Target, a LysM peptidoglycan-binding domain-containing protein from Micrococcaceae: VEAPAPVAVAPAVSGESYTIESGDTMSSIADKLEIDGGWEALYEANADTVIHADLIFTGDVLQLPA

Starting antibody Fv, with VH and VL each numbered sequentially: VH: QVQLVQSGAEVKKPGSSVKVSCKASGGTLSIYGISWVRQAPGQGLEWMGWIYPEDGKTNYAQKFQGRVIITADESSNTAYMELNSLKSEDTAVYYCAKSRVGYLGGSPVYYLSLIDIWGQGTMVTVSS VL: DIVLTQTPLSLPVSLGDQASISCRSSQSLLDSFGITFLHWYLQKPGQSPKLLIYKVSNRASGVPDRFSGSGSGTDFTLKISRVEAEDLGVYFCSQESLYPPPTFGAGTKLELK

Computed backbone of the complex, before any changes:
């Protein structure tokens, strides 16, 4: 089922965000931003909008985990 | 907030060429794909082609292959669409539009995109 | 090319009505990643198209919640729960699936009775 929720709640997010750039992966973003819990935490914070962790789009905005 | 501002209206004769510019402001062109879409008066939308300025890769709709050239100049943050051998049926409003580019495992997937921001349009009239 | 068929082509309404617009695709738009790149745009007279709904059901920034999108496979619907004057114009669906070219529906003109 692909019915993403209009409200993205939990896991906790920091209120900060990151705009995806060319060549990014969840892993490279998590490393660059030193995300506690790595790419998995970053993905979990965005799972209702990012359906497949390996496929992300430039210009999309990720919510950063706490 | 990226904004796309296109060059002004043009009146052209059959057989000539037109080159429409599309300047990005409020952001950099290089991280987005740029599509060109036209709309004849009272008609629907017709995709013409696409460029990813980051690597210069283009893709053209079959109908326009051989007549259209899409380019980008990153230093001026501007994309261009040139349509050659104009005919009266090419009379239309021409839009540039930015699209998001999909990356699968860090590699671009050019056809997985989302057209979201459109320029204001450029009317091109082809008449004798 | 993937053909998108919109119905109706003209939709006369009174302000405050619910409106429903259909977009049918000549083939399934569900890609191998489980994503459907079916979008809706509104074009007001003399203006460029504006993104309204992307990937079937996600509202673009600034789009009121009276707009909703739904559907899967080949059948998609845009609904407006209470039409306001600012909603009048031509609605287009589009697809930007795995295969060029992106294509657009012919449009549905939402207009006052």
């Amino acid at each position: 089922v692909e019915a993403p929720a209009p409200v993205a709640v939990a896991p906790a997010v920091s209120g900060e965000s990151y705009t995806i750039e060319s060549g990014d992966t969840m892993s490279s973003i998590a490393d660059k931003l030193e995300i506690d819990g790595g790419w998995e935490a970053l993905y979990e914070a965005n799972a209702d909008t990012v359906i497949h962790a390996d496929l992300i789009f430039t210009g999309d905005v990720l919510q950063l985990p706490a | 907030q990226v904004q796309l501002v296109q060059s002004g209206a043009e009146v052209k004769k059959p057989g000539s060429s037109v080159k429409v510019s599309c300047k990005a402001s409020g952001g950099t062109l290089s991280i987005y794909g740029i599509s060109w879409v036209r709309q004849a008066p009272g008609q629907g939308l017709e995709w013409m082609g696409w460029i990813y300025p980051e690597d210069g890769k283009t893709n053209y709709a079959q109908k326009f292959q051989g007549r259209v050239i899409i380019t980008a100049d990153e230093s001026s943050n501007t994309a261009y669409m040139e349509l050659n051998s104009l005919k009266s049926e090419d009379t239309a409003v021409y839009y540039c539009a930015k699209s998001r580019v999909g990356y699968l495992g860090g590699s671009p997937v050019y056809y997985l995109s989302l057209i979201d921001i459109w320029g204001q349009g450029t009317m091109v009239t082809v008449s004798s | 090319d993937i053909v998108l068929t919109q119905t109706p082509l003209s939709l006369p309404v009174s302000l405050g009505d619910q409106a429903s617009i259909s977009c049918r695709s000549s083939q399934s738009l569900l890609d191998s990643f489980g994503i459907t790149f079916l979008h809706w745009y509104l074009q007001k007279p003399g203006q460029s198209p504006k993104l309204l709904i992307y990937k079937v059901s996600n509202r673009a920034s600034g789009v009121p919640d009276r707009f909703s999108g739904s559907g899967s496979g080949t059948d998609f619907t845009l609904k407006i729960s209470r039409v306001e004057a600012e909603d009048l114009g031509v609605y287009f669906c589009s697809q930007e699936s795995l295969y060029p070219p992106p294509t657009f529906g012919a449009g549905t003109k939402l207009e006052l009775k």

All structures and binding changes described here were predicted by computation, not measured.

## Trial 1: VL F33R + G34K

Both swaps lay in CDR-L1, where VL F33 rested against target H52 and L55, and VL G34 grazed target I51. Predicted affinity decreased, and the starting design remained the current lead. Neither new side chain could be placed reliably. A charged arginine may be a poor substitute for an aromatic ring beside a leucine, although the lysine could also have been responsible.

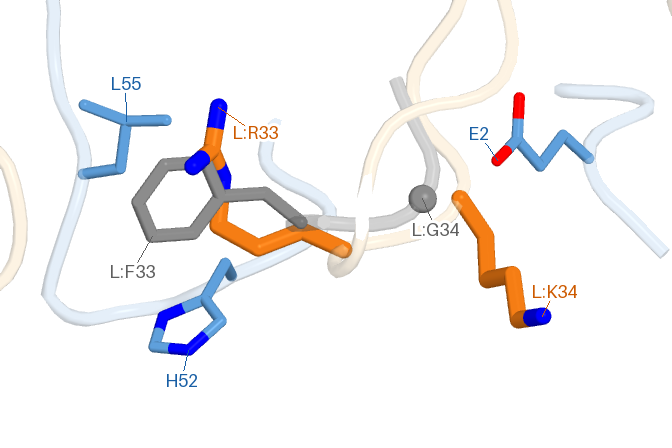
VL F33R + G34K laid onto the earlier design's pose, with old side chains in gray, new ones in orange, and target E2, H52 and L55 in blue. Dashes in these pictures mark polar contacts in a single prediction; the text goes by what most predictions agree on, which may be fewer bonds.

## Trial 2: VH I31T + L104K

VH I31 in CDR-H1 made a backbone hydrogen bond to target T58, while VH L104 in CDR-H3 lay against target D54 and L55. The variant underperformed the current lead in silico. Its binding geometry was uncertain, leaving no evidence that the lysine paired with the nearby aspartate. A long side chain may fit badly there even when its charge is complementary.

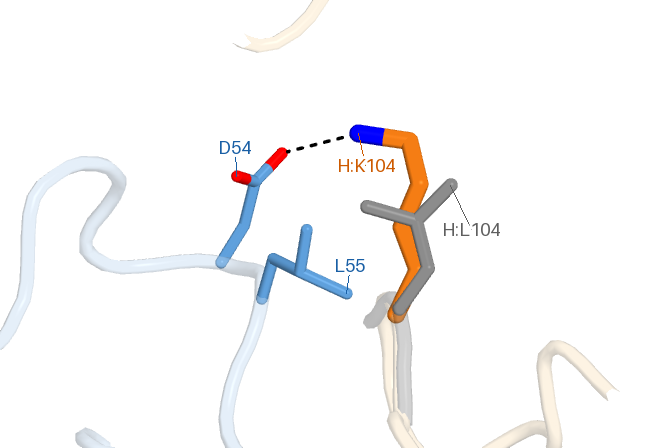
VH L104K beside target D54 and L55.

## Trial 3: VH I31Q + Y103S

A different swap at VH I31, by target T58, accompanied one in CDR-H3. There, VH Y103 contacted target S22, G23 and T58, and its backbone hydrogen-bonded to that of target I56. The modelled interface deteriorated, and the new contacts could not be assigned. Serine keeps a hydroxyl but lacks the ring, so it probably could not cover the same surface.

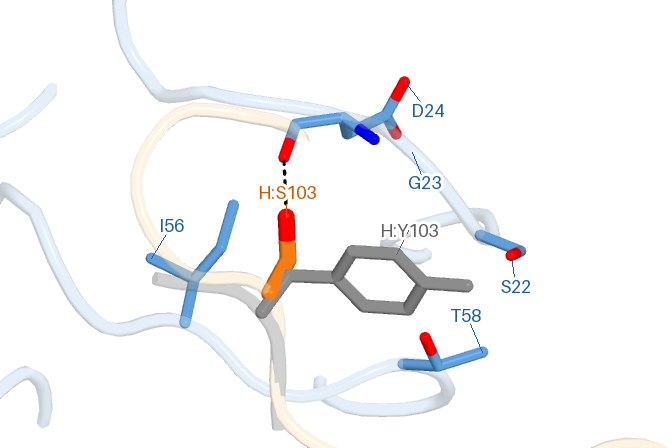
VH Y103S with target S22, G23, D24, I56 and T58.

## Trial 4: VH Y103R + VL F37R

Arginine replaced two aromatic residues: VH Y103, which spanned target S22, G23 and T58, and VL F37 in CDR-L1, which met target F57. The result was a poorer predicted binder than the current lead, with no dependable bound arrangement. Putting a charge against a nonpolar phenylalanine ring was plausibly costly, as was losing the tyrosine, but the two effects could not be separated.

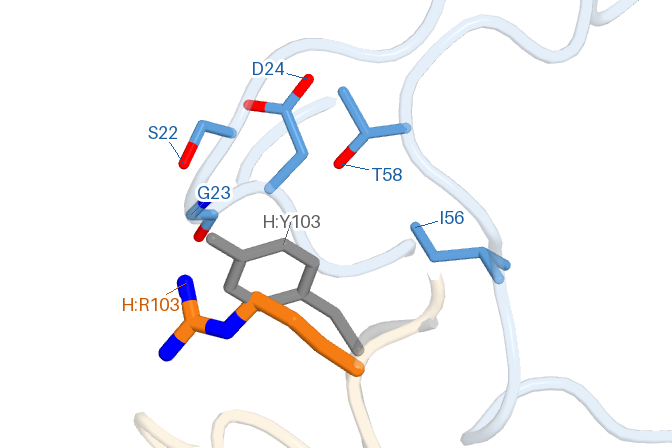
VH Y103R near target S22, G23, D24, I56 and T58.

## Trial 5: VH I31S + G106N

VH I31 bonded to target T58 through its backbone, and VH G106 in CDR-H3 only brushed target G23, D24 and T25. Together the swaps were expected to hurt binding. Where the new residues sat was unclear. Glycine allows tight turns and close approaches that a side chain might disturb, while the smaller residue at VH 31 may have supported CDR-H1 less well.

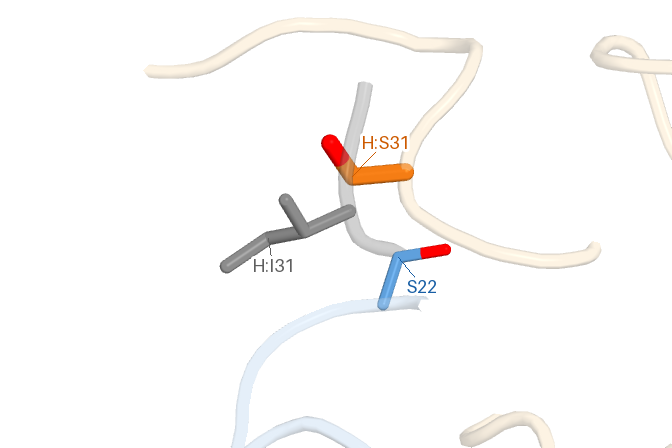
VH I31S shown with target S22.

## Trial 6: VH R100L + VL G34Y

VH R100 in CDR-H3 lay along target G59 and D60 and formed a salt bridge with the latter. VL G34 had only marginal contact with target I51. Predicted affinity fell relative to the current lead, and the variant's position on the target was unresolved. Leucine cannot form a salt bridge, which offers a likely explanation, though a bulky tyrosine in place of glycine may also have strained CDR-L1.

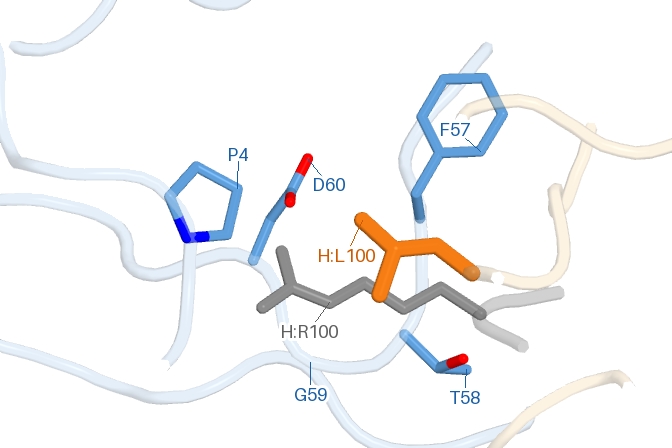
VH R100L with target P4, F57, T58, G59 and D60.

## Trial 7: VL T36G + S57A

Neither VL T36 in CDR-L1 nor VL S57 in CDR-L2 touched the target consistently. In silico, the pair underperformed the current lead. No trustworthy pose emerged, and direct contacts did not explain the result. An indirect effect, such as glycine loosening the loop that carries VL F33 and F37, was possible.

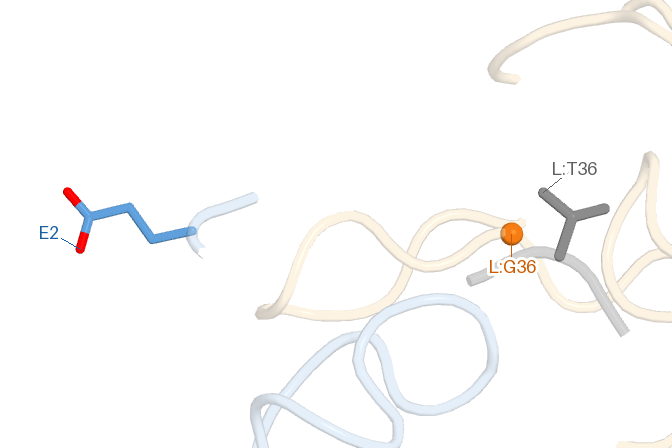
VL T36G shown with target E2.

## Trial 8: VH V101F + Y103S

These CDR-H3 residues both paired with the target's main chain, VH V101 at T58 and VH Y103 at I56. The tyrosine also leaned on target S22, G23 and T58. The modelled interface deteriorated, leaving the new side chains without well-defined positions. Backbone hydrogen bonds can in principle survive a swap, but adding bulk at one position and removing it at the other may have shifted the segment out of alignment.

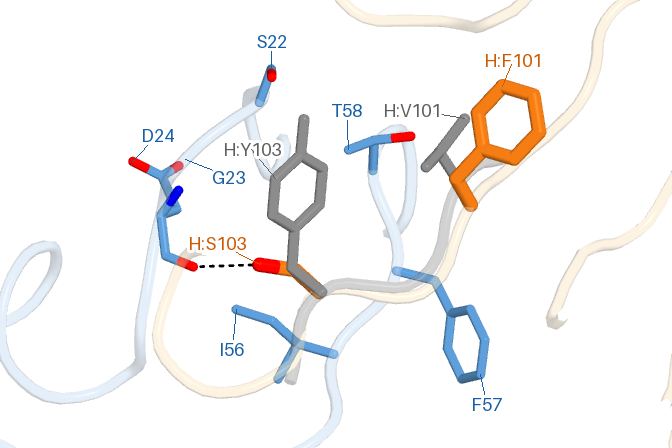
VH V101F + Y103S among target S22, G23, D24, I56, F57 and T58.

## Trial 9: VL I35K + N58W

VL I35 in CDR-L1 made a nonpolar contact with target I51, whereas VL N58 in CDR-L2 had no regular partner on the target. This variant was a poorer predicted binder, so the starting design was still the current lead. The new contacts were too uncertain to describe. Lysine probably suited the target isoleucine less well, though an effect of the large tryptophan could not be excluded.

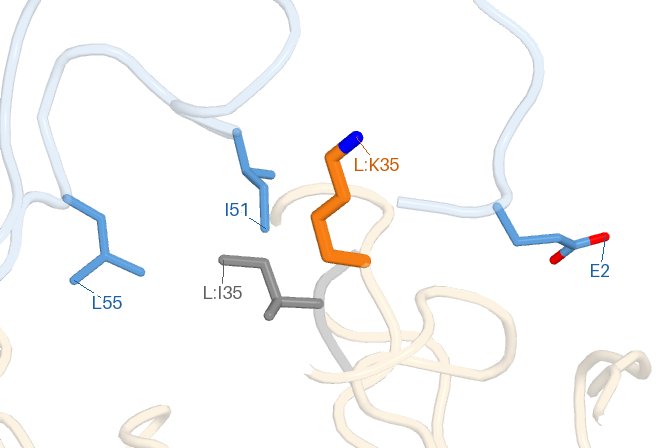
VL I35K near target E2, I51 and L55.

## Trial 10: VH S30E + E54Y

VH S30 in CDR-H1 made no persistent contact, and VH E54 in CDR-H2 just reached target S22. Predicted affinity increased greatly, and both swaps were carried forward in the current lead.

The new VH Y54 settled against target S22, while VH E30 touched the same serine lightly. The unchanged VH Y52 also gained a hydrogen bond to it. A tyrosine ring offers a broader, more rigid surface than glutamate, and it may have helped seat CDR-H2 against this target loop. Because the swaps came together, neither could be credited alone.

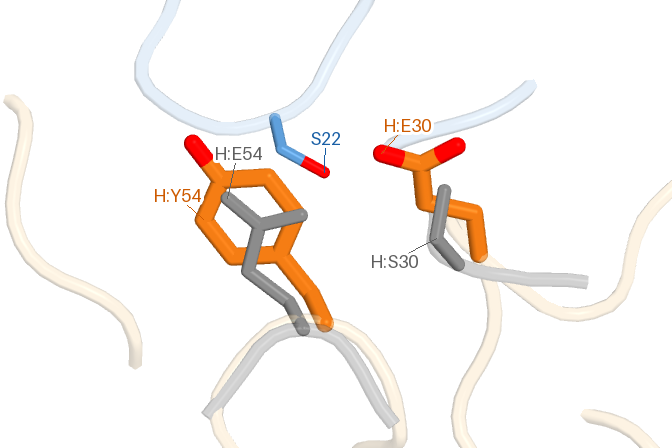
VH S30E + E54Y around target S22.

## Trial 11: VH L104F + VL I35N

In the current lead, VH L104 still lay against target D54 and L55. VL I35 was the CDR-L1 residue that had met target I51 in the starting design. The variant underperformed by a wide margin in silico and could not be positioned with confidence. Phenylalanine preserves nonpolar character but may have been too bulky, and the polar asparagine may have weakened the contribution of CDR-L1.

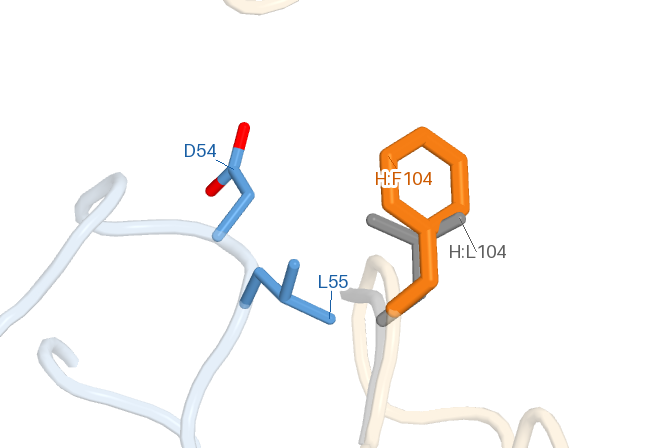
VH L104F beside target D54 and L55.

## Trial 12: VH Y103V + L104W

VH Y103 now hydrogen-bonded to the backbone of target G23, alongside its contacts with S22, G23 and T58 and its main-chain bond to I56. Its neighbour VH L104 touched target D54 and L55. The modelled interface deteriorated sharply, with no clear placement for either new residue. Valine lacks tyrosine's reach and hydroxyl, and tryptophan may have crowded a position where lysine and phenylalanine had also accompanied losses.

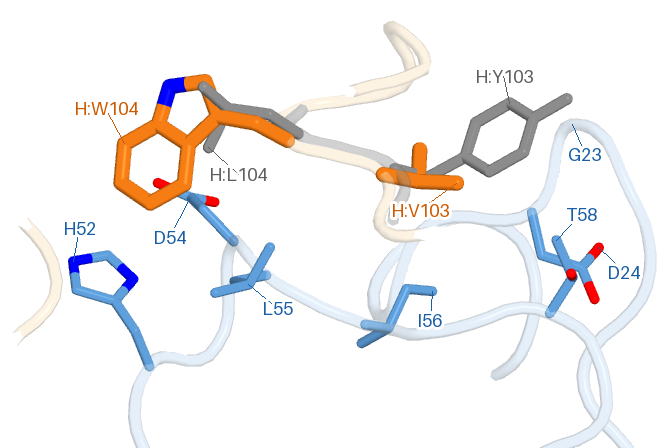
VH Y103V + L104W with target G23, D24, H52, D54, L55, I56 and T58.

## Trial 13: VH Y52S + G106H

VH Y52 in CDR-H2 supplied the hydrogen bond to target S22, and VH G106 skimmed target G23, D24 and T25. These swaps were expected to hurt binding severely compared with the current lead. The resulting contacts were indeterminate. Serine was probably too short to put its hydroxyl where tyrosine had, and histidine may have needed more room than the target loop allowed.

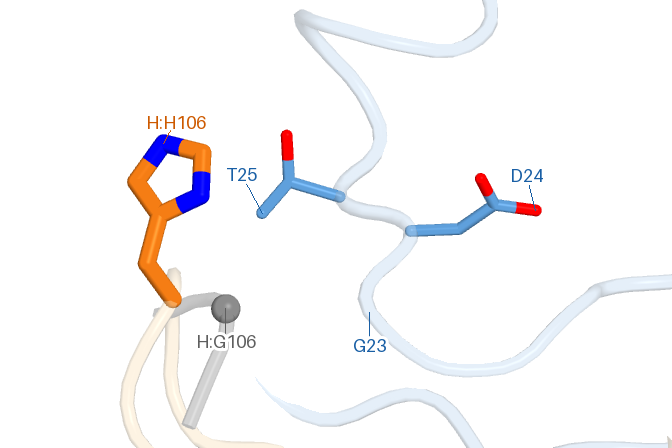
VH G106H next to target G23, D24 and T25.

## Trial 14: VH Y52F + Y103D

Both tyrosines engaged target S22, VH Y52 by a hydrogen bond and VH Y103 as part of a contact extending to target G23, I56 and T58. The variant was a far poorer predicted binder than the current lead, and its pose was unreliable. Phenylalanine lacks the hydrogen-bonding hydroxyl, while aspartate gives up the ring and could bring negative charge close to target D24. Either change might account for the loss.

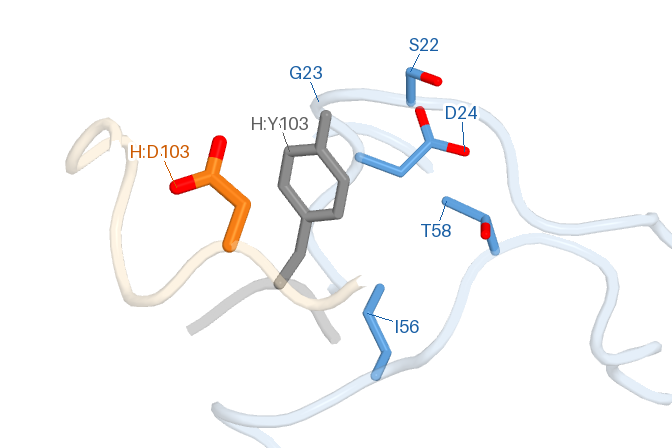
VH Y103D laid onto the earlier design's pose, with target S22, G23, D24, I56 and T58.

## Trial 15: VH V101F + Y103N

VH V101 and Y103 held CDR-H3 against the backbone of target T58 and I56, respectively, with the tyrosine also reaching target S22 and G23. Predicted affinity decreased steeply, and no credible new contacts could be identified. As with serine in trial 8, a small polar residue may have failed to replace the ring, although VH V101F was present both times and could have contributed to both losses.

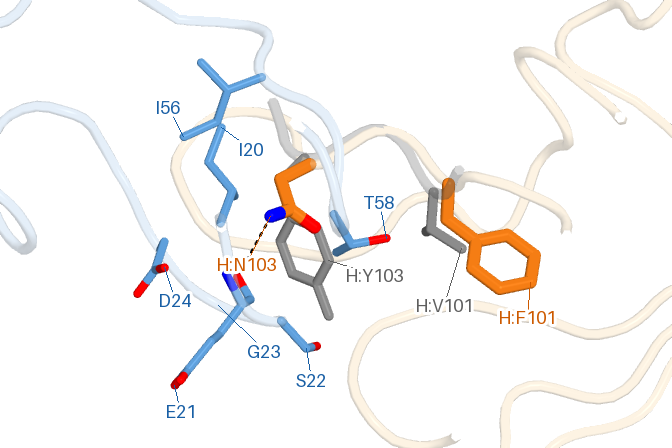
VH V101F + Y103N among target I20, E21, S22, G23, D24, I56 and T58.

## Trial 16: VH L104S + VL N58F

VH L104 rested against target D54 and L55, while VL N58 in CDR-L2 had no lasting contact with the target. The variant outperformed the current lead in silico, and both swaps were kept.

VH S104 stayed against target D54 and hydrogen-bonded to both its side chain and its backbone. VL F58 still found no consistent partner. Elsewhere in CDR-H3, VH Y110 gained contact with target L55, and VH S113 with target F57. In exchange, VH R100 lost its contact with target T58, VH Y103 its hydrogen bond to target G23, and VH G105 its backbone-to-backbone bond with target D54.

A small hydroxyl-bearing residue plausibly suited the aspartate better than leucine did and let the loop resettle. The contacts pointed toward the serine, but an indirect contribution from VL N58F remained possible.

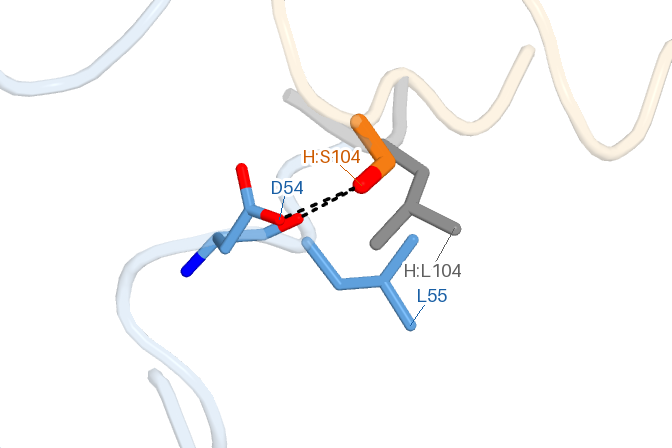
VH L104S beside target D54 and L55.

## Final design

The best design overall carried VH S30E + E54Y + L104S and VL N58F. It was a far better predicted binder than the starting Fv, and its interface was modelled with moderate confidence.

Final sequence: VH: QVQLVQSGAEVKKPGSSVKVSCKASGGTLEIYGISWVRQAPGQGLEWMGWIYPYDGKTNYAQKFQGRVIITADESSNTAYMELNSLKSEDTAVYYCAKSRVGYSGGSPVYYLSLIDIWGQGTMVTVSS VL: DIVLTQTPLSLPVSLGDQASISCRSSQSLLDSFGITFLHWYLQKPGQSPKLLIYKVSFRASGVPDRFSGSGSGTDFTLKISRVEAEDLGVYFCSQESLYPPPTFGAGTKLELK

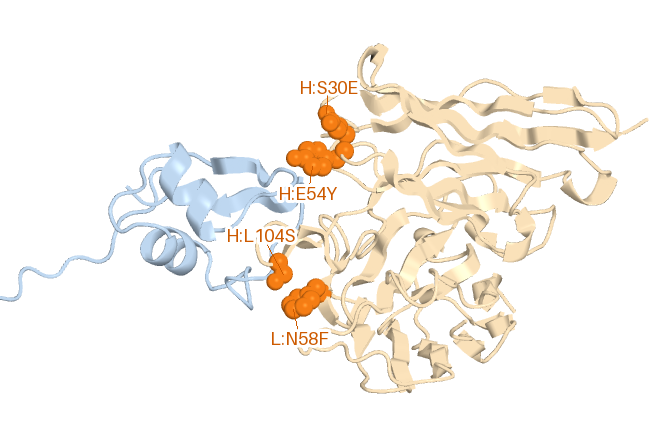
The whole final complex, with the target in pale blue, the binder in pale orange, and the side chains that differ from the start as orange spheres.

## What the predictions favored

CDR-H3 carried most of the modelled interface, running along target D54 to D60. The predictions favored arginine at VH 100 for the salt bridge to target D60, a compact valine at VH 101 for backbone pairing with target T58, and tyrosine at VH 103 across target S22, G23 and T58. At VH 104 they favored a small hydrogen-bonding side chain facing target D54, with VH Y110 and S113 covering target L55 and F57.

Around this core, the preferred residues were mostly aromatic. VH Y52 and Y54 engaged target S22, VL F33 met target H52 and L55, and VL F37 met target F57. VH I31 and Y32 lay against target T58 and G59.

The predictions disfavored variants that replaced VH Y52, R100 or Y103, enlarged VH 101, 104 or 106, made VH 31 polar, or put positive charges on the nonpolar contacts of CDR-L1. Every swap was tested with a partner, so these preferences remain inferences about individual positions.